Interviewer: The target is a DUF7793 domain-containing protein from Bacteroidota, possibly just one domain of it, and the binder is a nanobody.

Target sequence: MRKIELRAFTTWVGDNEICYTVVKPNAVVELTDAMENTSAVKELSEGKVYPMLVNLKEIKSITKEARDHFAMQNRTPGVNAMALLIKSPSSTIIGNFFLGLHKSSVPAKLFTNEEKAITWLKQFHKK

Starting nanobody: QVQLQESGGGLVQPGGSLRLSCAASGSISSVFLYGWYRQPPGKQREWVATITRTGLTFYADSVKGRFAISRDNAKNTVYLQMNDLKPEDTAVYYCNAKRDGYESWGQGTQVTVSS

This is the structural model for those sequences.
Amino acid sequence: MRKIELRAFTTWVGDNEICYTVVKPNAVVELTDAMENTSAVKELSEGKVYPMLVNLKEIKSITKEARDHFAMQNRTPGVNAMALLIKSPSSTIIGNFFLGLHKSSVPAKLFTNEEKAITWLKQFHKK
Amino acid sequence: QVQLQESGGGLVQPGGSLRLSCAASGSISSVFLYGWYRQPPGKQREWVATITRTGLTFYADSVKGRFAISRDNAKNTVYLQMNDLKPEDTAVYYCNAKRDGYESWGQGTQVTVSS
């Protein structure tokens, strides 16, 4: 299993054919971090397309530019759906991501339960 | 230990073009992003354009459609083609490389757009 370590993320494709991006503890995610992640996902996907689980439980904050980066279609190569795993529905981080979800180029949904997020993502596996 | 050297700056009239080059050397195989930044007189450094190691390109809104970032892997060189230059593009332009926890900057090249 090949994992790519970035400044703000760890990213890999799991055996269940889900692309995982885990935000590092207390990370402030900026635009260049988002660009690094997009490049890493493109590299790991190797021309295939995967649903993606983004684990945001330990995030400190994300800039508007970084959030908007993920919403644009040309910035999610190799991804056909995103599940955003958060610590709590009342978090101020949710507000920032929720503003971006309405503009997402792929289906995107918030979850507090990882198992439910994975179940939802599996609906996007291609056969 | 990535070293970056910019070239290609100069004085140009409004509407003109310049091509900046950034030669990269050292431990470049693990670079994830190359970028161009600029510092206008009296202002903070601002992002201009980025190219990823997988070839994706990104641009600041102020330069979209006028500037193009590219790379030549054989020469380990990143380019910024600047067209339709405006006085507002006057700045010192810096090349930047990002890799696993490290960031490297060039010394900069001056671009002046003036009649």

Where does the nanobody sit?

Designer: Mainly on the target's helical stretch from L31 to E43, with H69 and the loop residues L6 and R7 nearby. Numbering is sequential along each chain, with no antibody scheme. Every structure and binding effect here comes from a computer prediction, and none is measured. Each mutant is compared with the baseline, the best design so far.

Interviewer: What does F32V, in the nanobody's CDR1, do?

Designer: It is predicted to be deleterious. The phenylalanine lies against the target's I4, L6 and E36, while the shorter valine reaches only E36. Elsewhere, binder L56 gains contact with target P77 and binder K98 a hydrogen bond to target T32, but these apparently don't make up the loss.

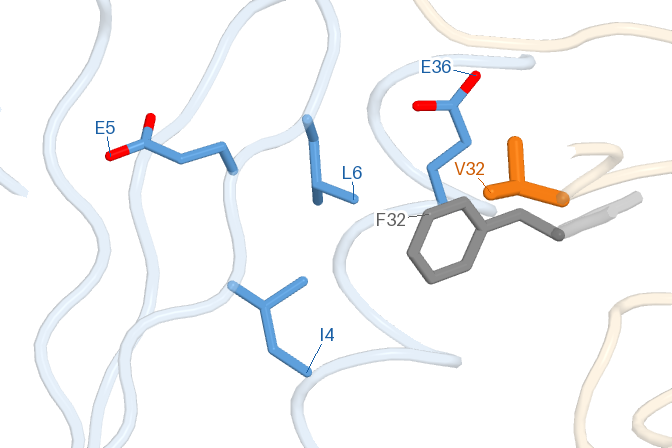
F32V beside target I4, E5, L6 and E36, with the old side chain gray, the new one orange and the target's residues blue. The close-ups each come from a single predicted structure, whose polar contacts are dashed; the text goes by what most predictions agree on, which may be fewer bonds.

Interviewer: And T50D, in CDR2?

Designer: Predicted binding is greatly reduced. The threonine rests against target M35, and with aspartate the model finds no convincing placement for the nanobody. Burying a charge beside a greasy methionine is probably costly.

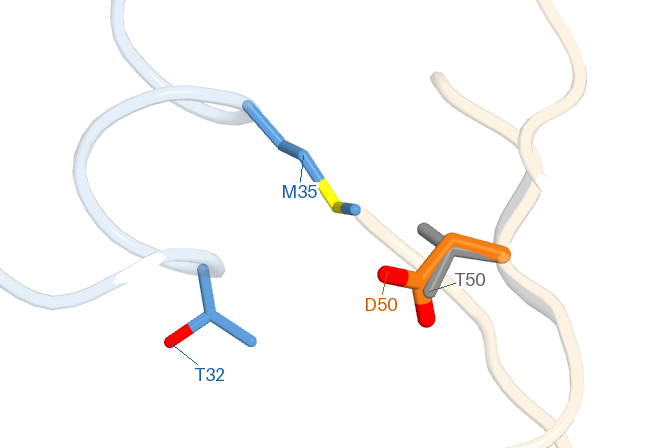
T50D laid onto the earlier design's pose, with target T32 and M35.

Interviewer: How about D100H, in CDR3?

Designer: That swap is predicted to be deleterious. The aspartate only grazes target E5, whereas histidine hydrogen-bonds to the E5 backbone and leans on E5 and L6. These added contacts don't explain the result, a reminder that touching more of the target is no guarantee of a gain.

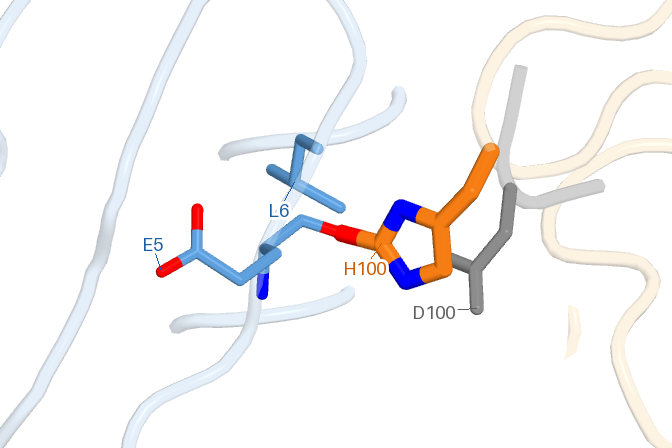
D100H with target E5 and L6.

Interviewer: What happens with F58M, in CDR2?

Designer: Predicted binding is sharply reduced. The phenylalanine ring meets the target's M35, H69 and R75, and the mutant has no reliable docked position. Methionine is hydrophobic too, so I infer that the ring's flat, rigid shape matters.

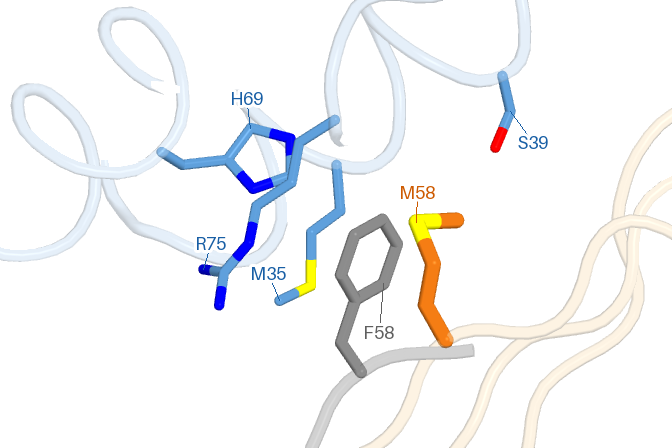
F58M with target M35, S39, H69 and R75.

Interviewer: And R53F, in the same loop?

Designer: It is predicted to be strongly deleterious. The arginine forms a salt bridge with target E43, which phenylalanine cannot do, and the modelled complex becomes uncertain. That charge pair may help anchor the loop.

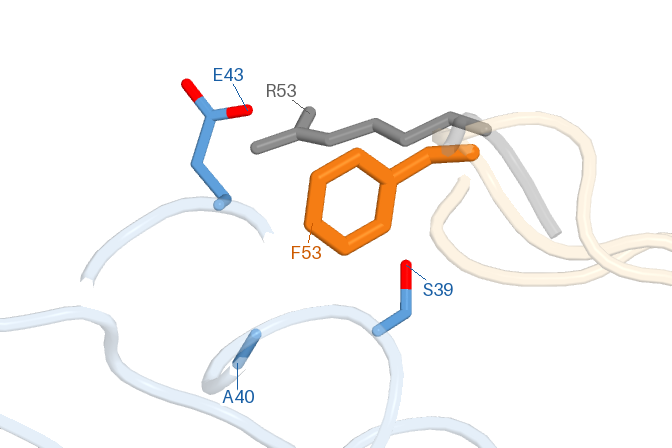
R53F with target S39, A40 and E43.

Interviewer: What about F32N, in CDR1?

Designer: Predicted binding is improved, and this mutant becomes the baseline. Like valine, asparagine gives up the ring's contacts with target I4 and L6 and stays against E36. Unlike valine, it also hydrogen-bonds to that glutamate. A smaller side chain seems to pay here when it offers E36 a polar partner.

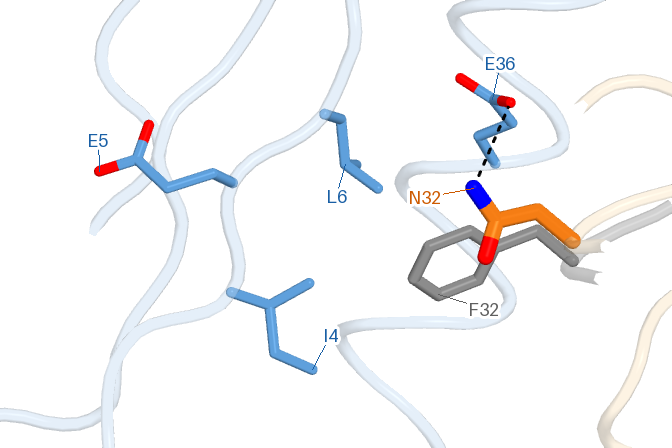
F32N with target I4, E5, L6 and E36.

Interviewer: Next door in CDR1, what does L33F do?

Designer: Predicted binding is heavily reduced. The leucine nestles among the target's T32, M35 and E36, and with phenylalanine no trustworthy pose emerges. The ring is probably too bulky for that space against the helix.

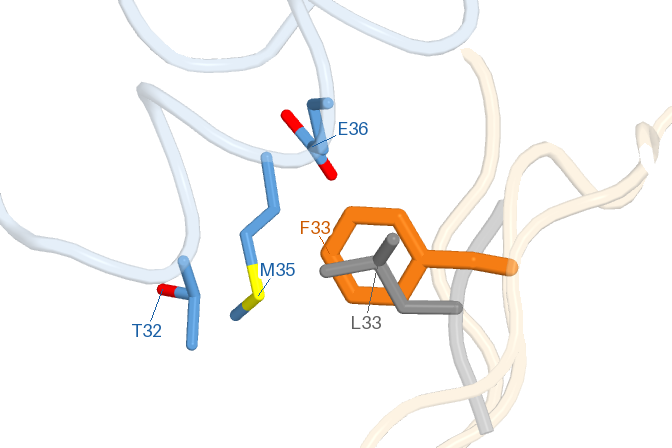
L33F with target T32, M35 and E36.

Interviewer: And L33I?

Designer: It is predicted to be deleterious, though less severely. Isoleucine keeps the contacts with target T32 and E36 but loses M35. It matches leucine in size and branches closer to the backbone, so shape appears to count as well as bulk.

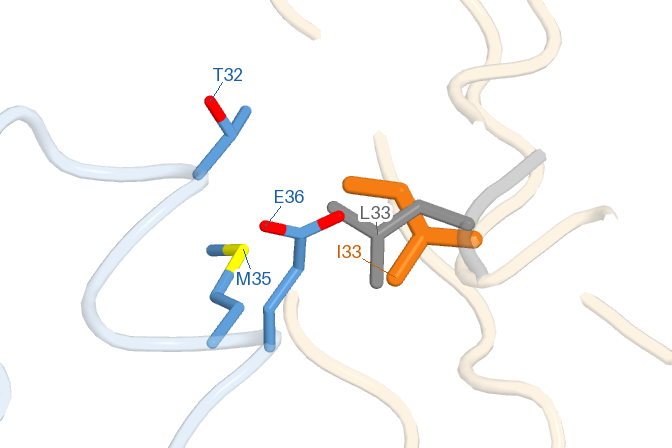
L33I with target T32, M35 and E36.

Interviewer: How does T54V, in CDR2, fare?

Designer: This swap is predicted to be beneficial and joins F32N in the baseline. The threonine hydrogen-bonds to target S39 and touches K42, with a backbone hydrogen bond there too. Valine trades those bonds for close contact with S39, K42 and E43. Lysine and glutamate have nonpolar stems, which may suit a methyl group better than a hydroxyl.

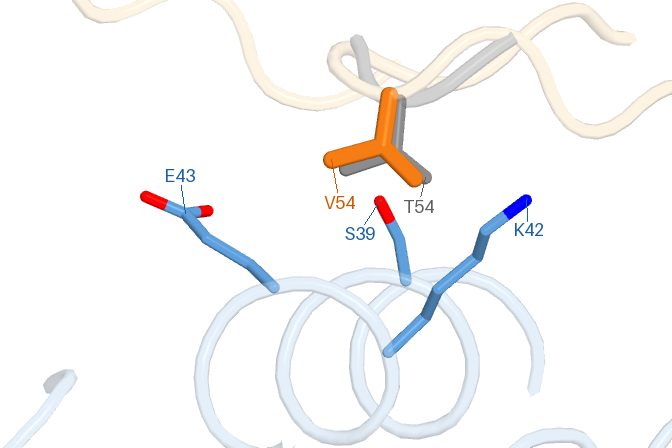
T54V with target S39, K42 and E43.

Interviewer: What about L56E, further along CDR2?

Designer: Predicted binding is greatly reduced. The leucine lies across target T38 and K42, and the glutamate mutant cannot be placed with confidence. Although glutamate could in principle pair with the lysine, this spot seems to need hydrophobic cover instead.

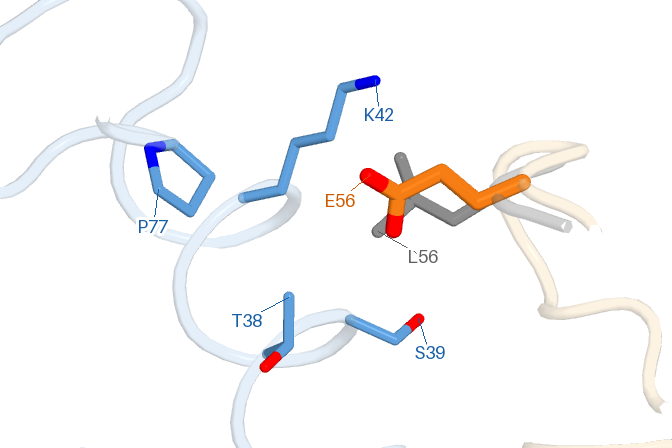
L56E with target T38, S39, K42 and P77.

Interviewer: Back in CDR3, what does D100S do?

Designer: Predicted binding is essentially unchanged, so the baseline keeps its aspartate. That residue just brushes target E5, and serine makes similarly faint contact with E5, L6 and R7. The negative charge looks dispensable, although the histidine mutant suggests that not every replacement is tolerated.

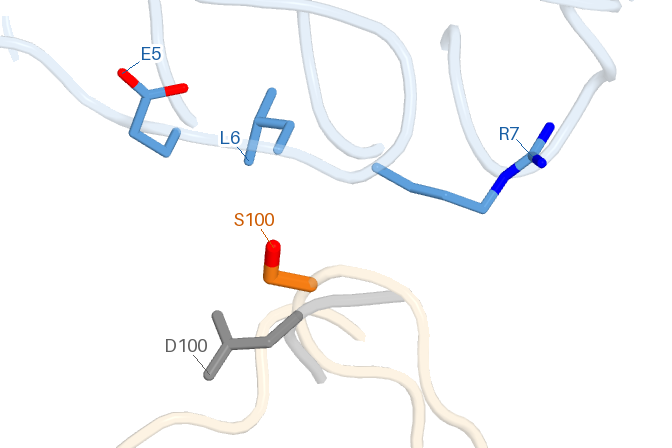
D100S with target E5, L6 and R7.

Interviewer: And F58G, in CDR2?

Designer: It is predicted to be highly deleterious. Glycine removes the whole side chain that meets target M35, H69 and R75, and the model no longer settles on a binding position. It probably leaves a gap and loosens the backbone too.

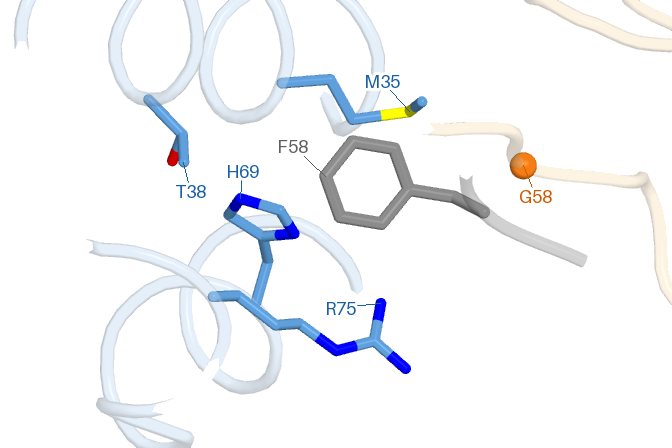
F58G with target M35, T38, H69 and R75.

Interviewer: What comes of R53D, in that loop?

Designer: Predicted binding is sharply reduced, with no dependable pose. An acid replaces the arginine that pairs with target E43, presumably turning attraction into repulsion. Since uncharged phenylalanine also does badly, losing the salt bridge may be enough to explain both.

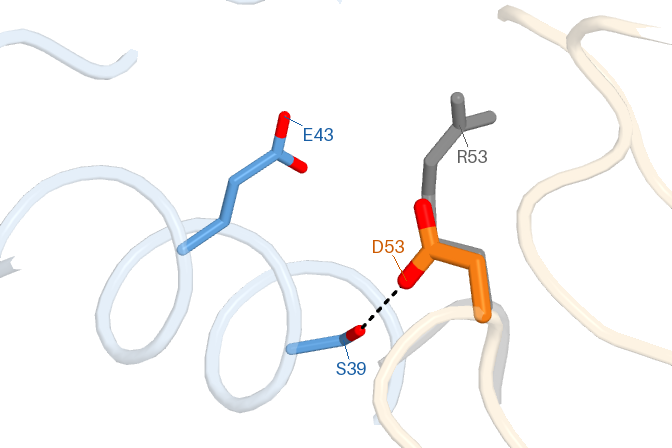
R53D with target S39 and E43.

Interviewer: How about K98R, in CDR3?

Designer: It is predicted to be beneficial, and it is carried into the baseline. The lysine simply touches target T32. Arginine keeps that contact, adds a hydrogen bond to T32, rests against E36 and forms salt bridges with the target's D33 and E36. Its broad charged tip can engage several oxygens at once, which apparently outweighs sitting near the target's positive R7.

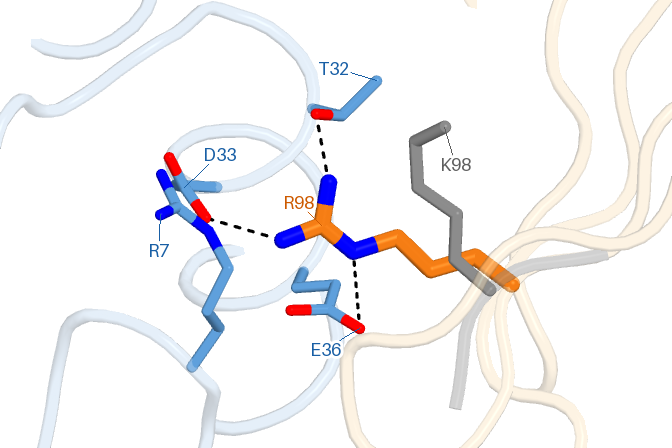
K98R with target R7, T32, D33 and E36.

Interviewer: And F58Y, in CDR2?

Designer: That swap is predicted to be neutral, so phenylalanine stays. Either ring contacts target M35 and H69, while binder R98 loses its packing against target E36 in the mutant. Set beside methionine and glycine, this suggests that the aromatic ring is what counts, with no net gain from the hydroxyl.

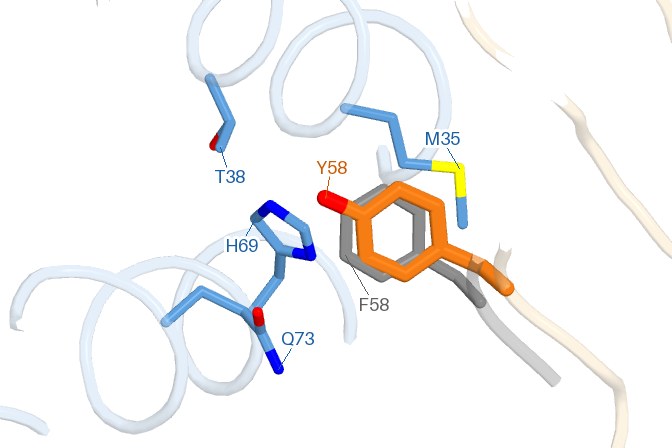
F58Y with target M35, T38, H69 and Q73.

Interviewer: Which design is best overall?

Designer: The one carrying F32N+T54V+K98R. Its predicted binding is greatly improved over the start, and its interface is modelled with confidence.

Final nanobody: QVQLQESGGGLVQPGGSLRLSCAASGSISSVNLYGWYRQPPGKQREWVATITRVGLTFYADSVKGRFAISRDNAKNTVYLQMNDLKPEDTAVYYCNARRDGYESWGQGTQVTVSS

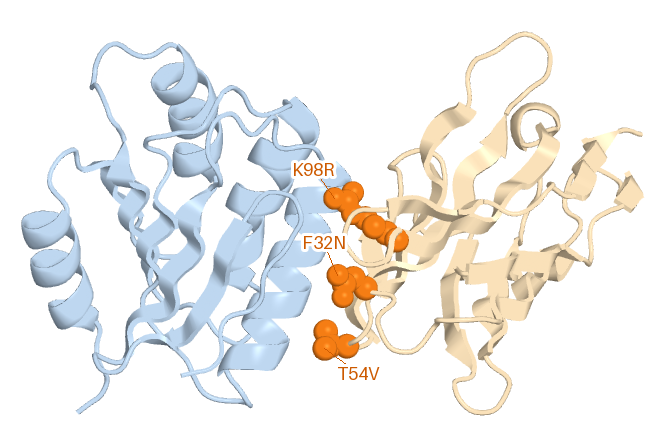
The whole final complex, with the target pale blue, the binder pale orange and the side chains that differ from the start as orange spheres.

Interviewer: So what does this target want from a binder?

Designer: The predictions favor a well-fitted, largely nonpolar surround for target M35. The binder supplies it with leucine at 33, an uncharged threonine at 50 and an aromatic ring at 58, which also meets target H69. Framework W47 contacts target L31 and M35, and binder T52 hydrogen-bonds to target S39, though neither is varied here. Around the target's T38, S39 and K42, the predictions favor aliphatic side chains, valine at binder position 54 and leucine at 56.

The target's acidic residues call for hydrogen-bond donors and positive charge: binder N32 for E36, binder R98 for D33 and E36, and binder R53 for E43. Binder position 100 is peripheral and accepts aspartate or serine.

The predictions argue against acids at binder positions 50, 53 and 56, a phenylalanine at 33 or 53, and losing the ring at 58. They also disfavor, more mildly, valine at 32, isoleucine at 33 and histidine at 100.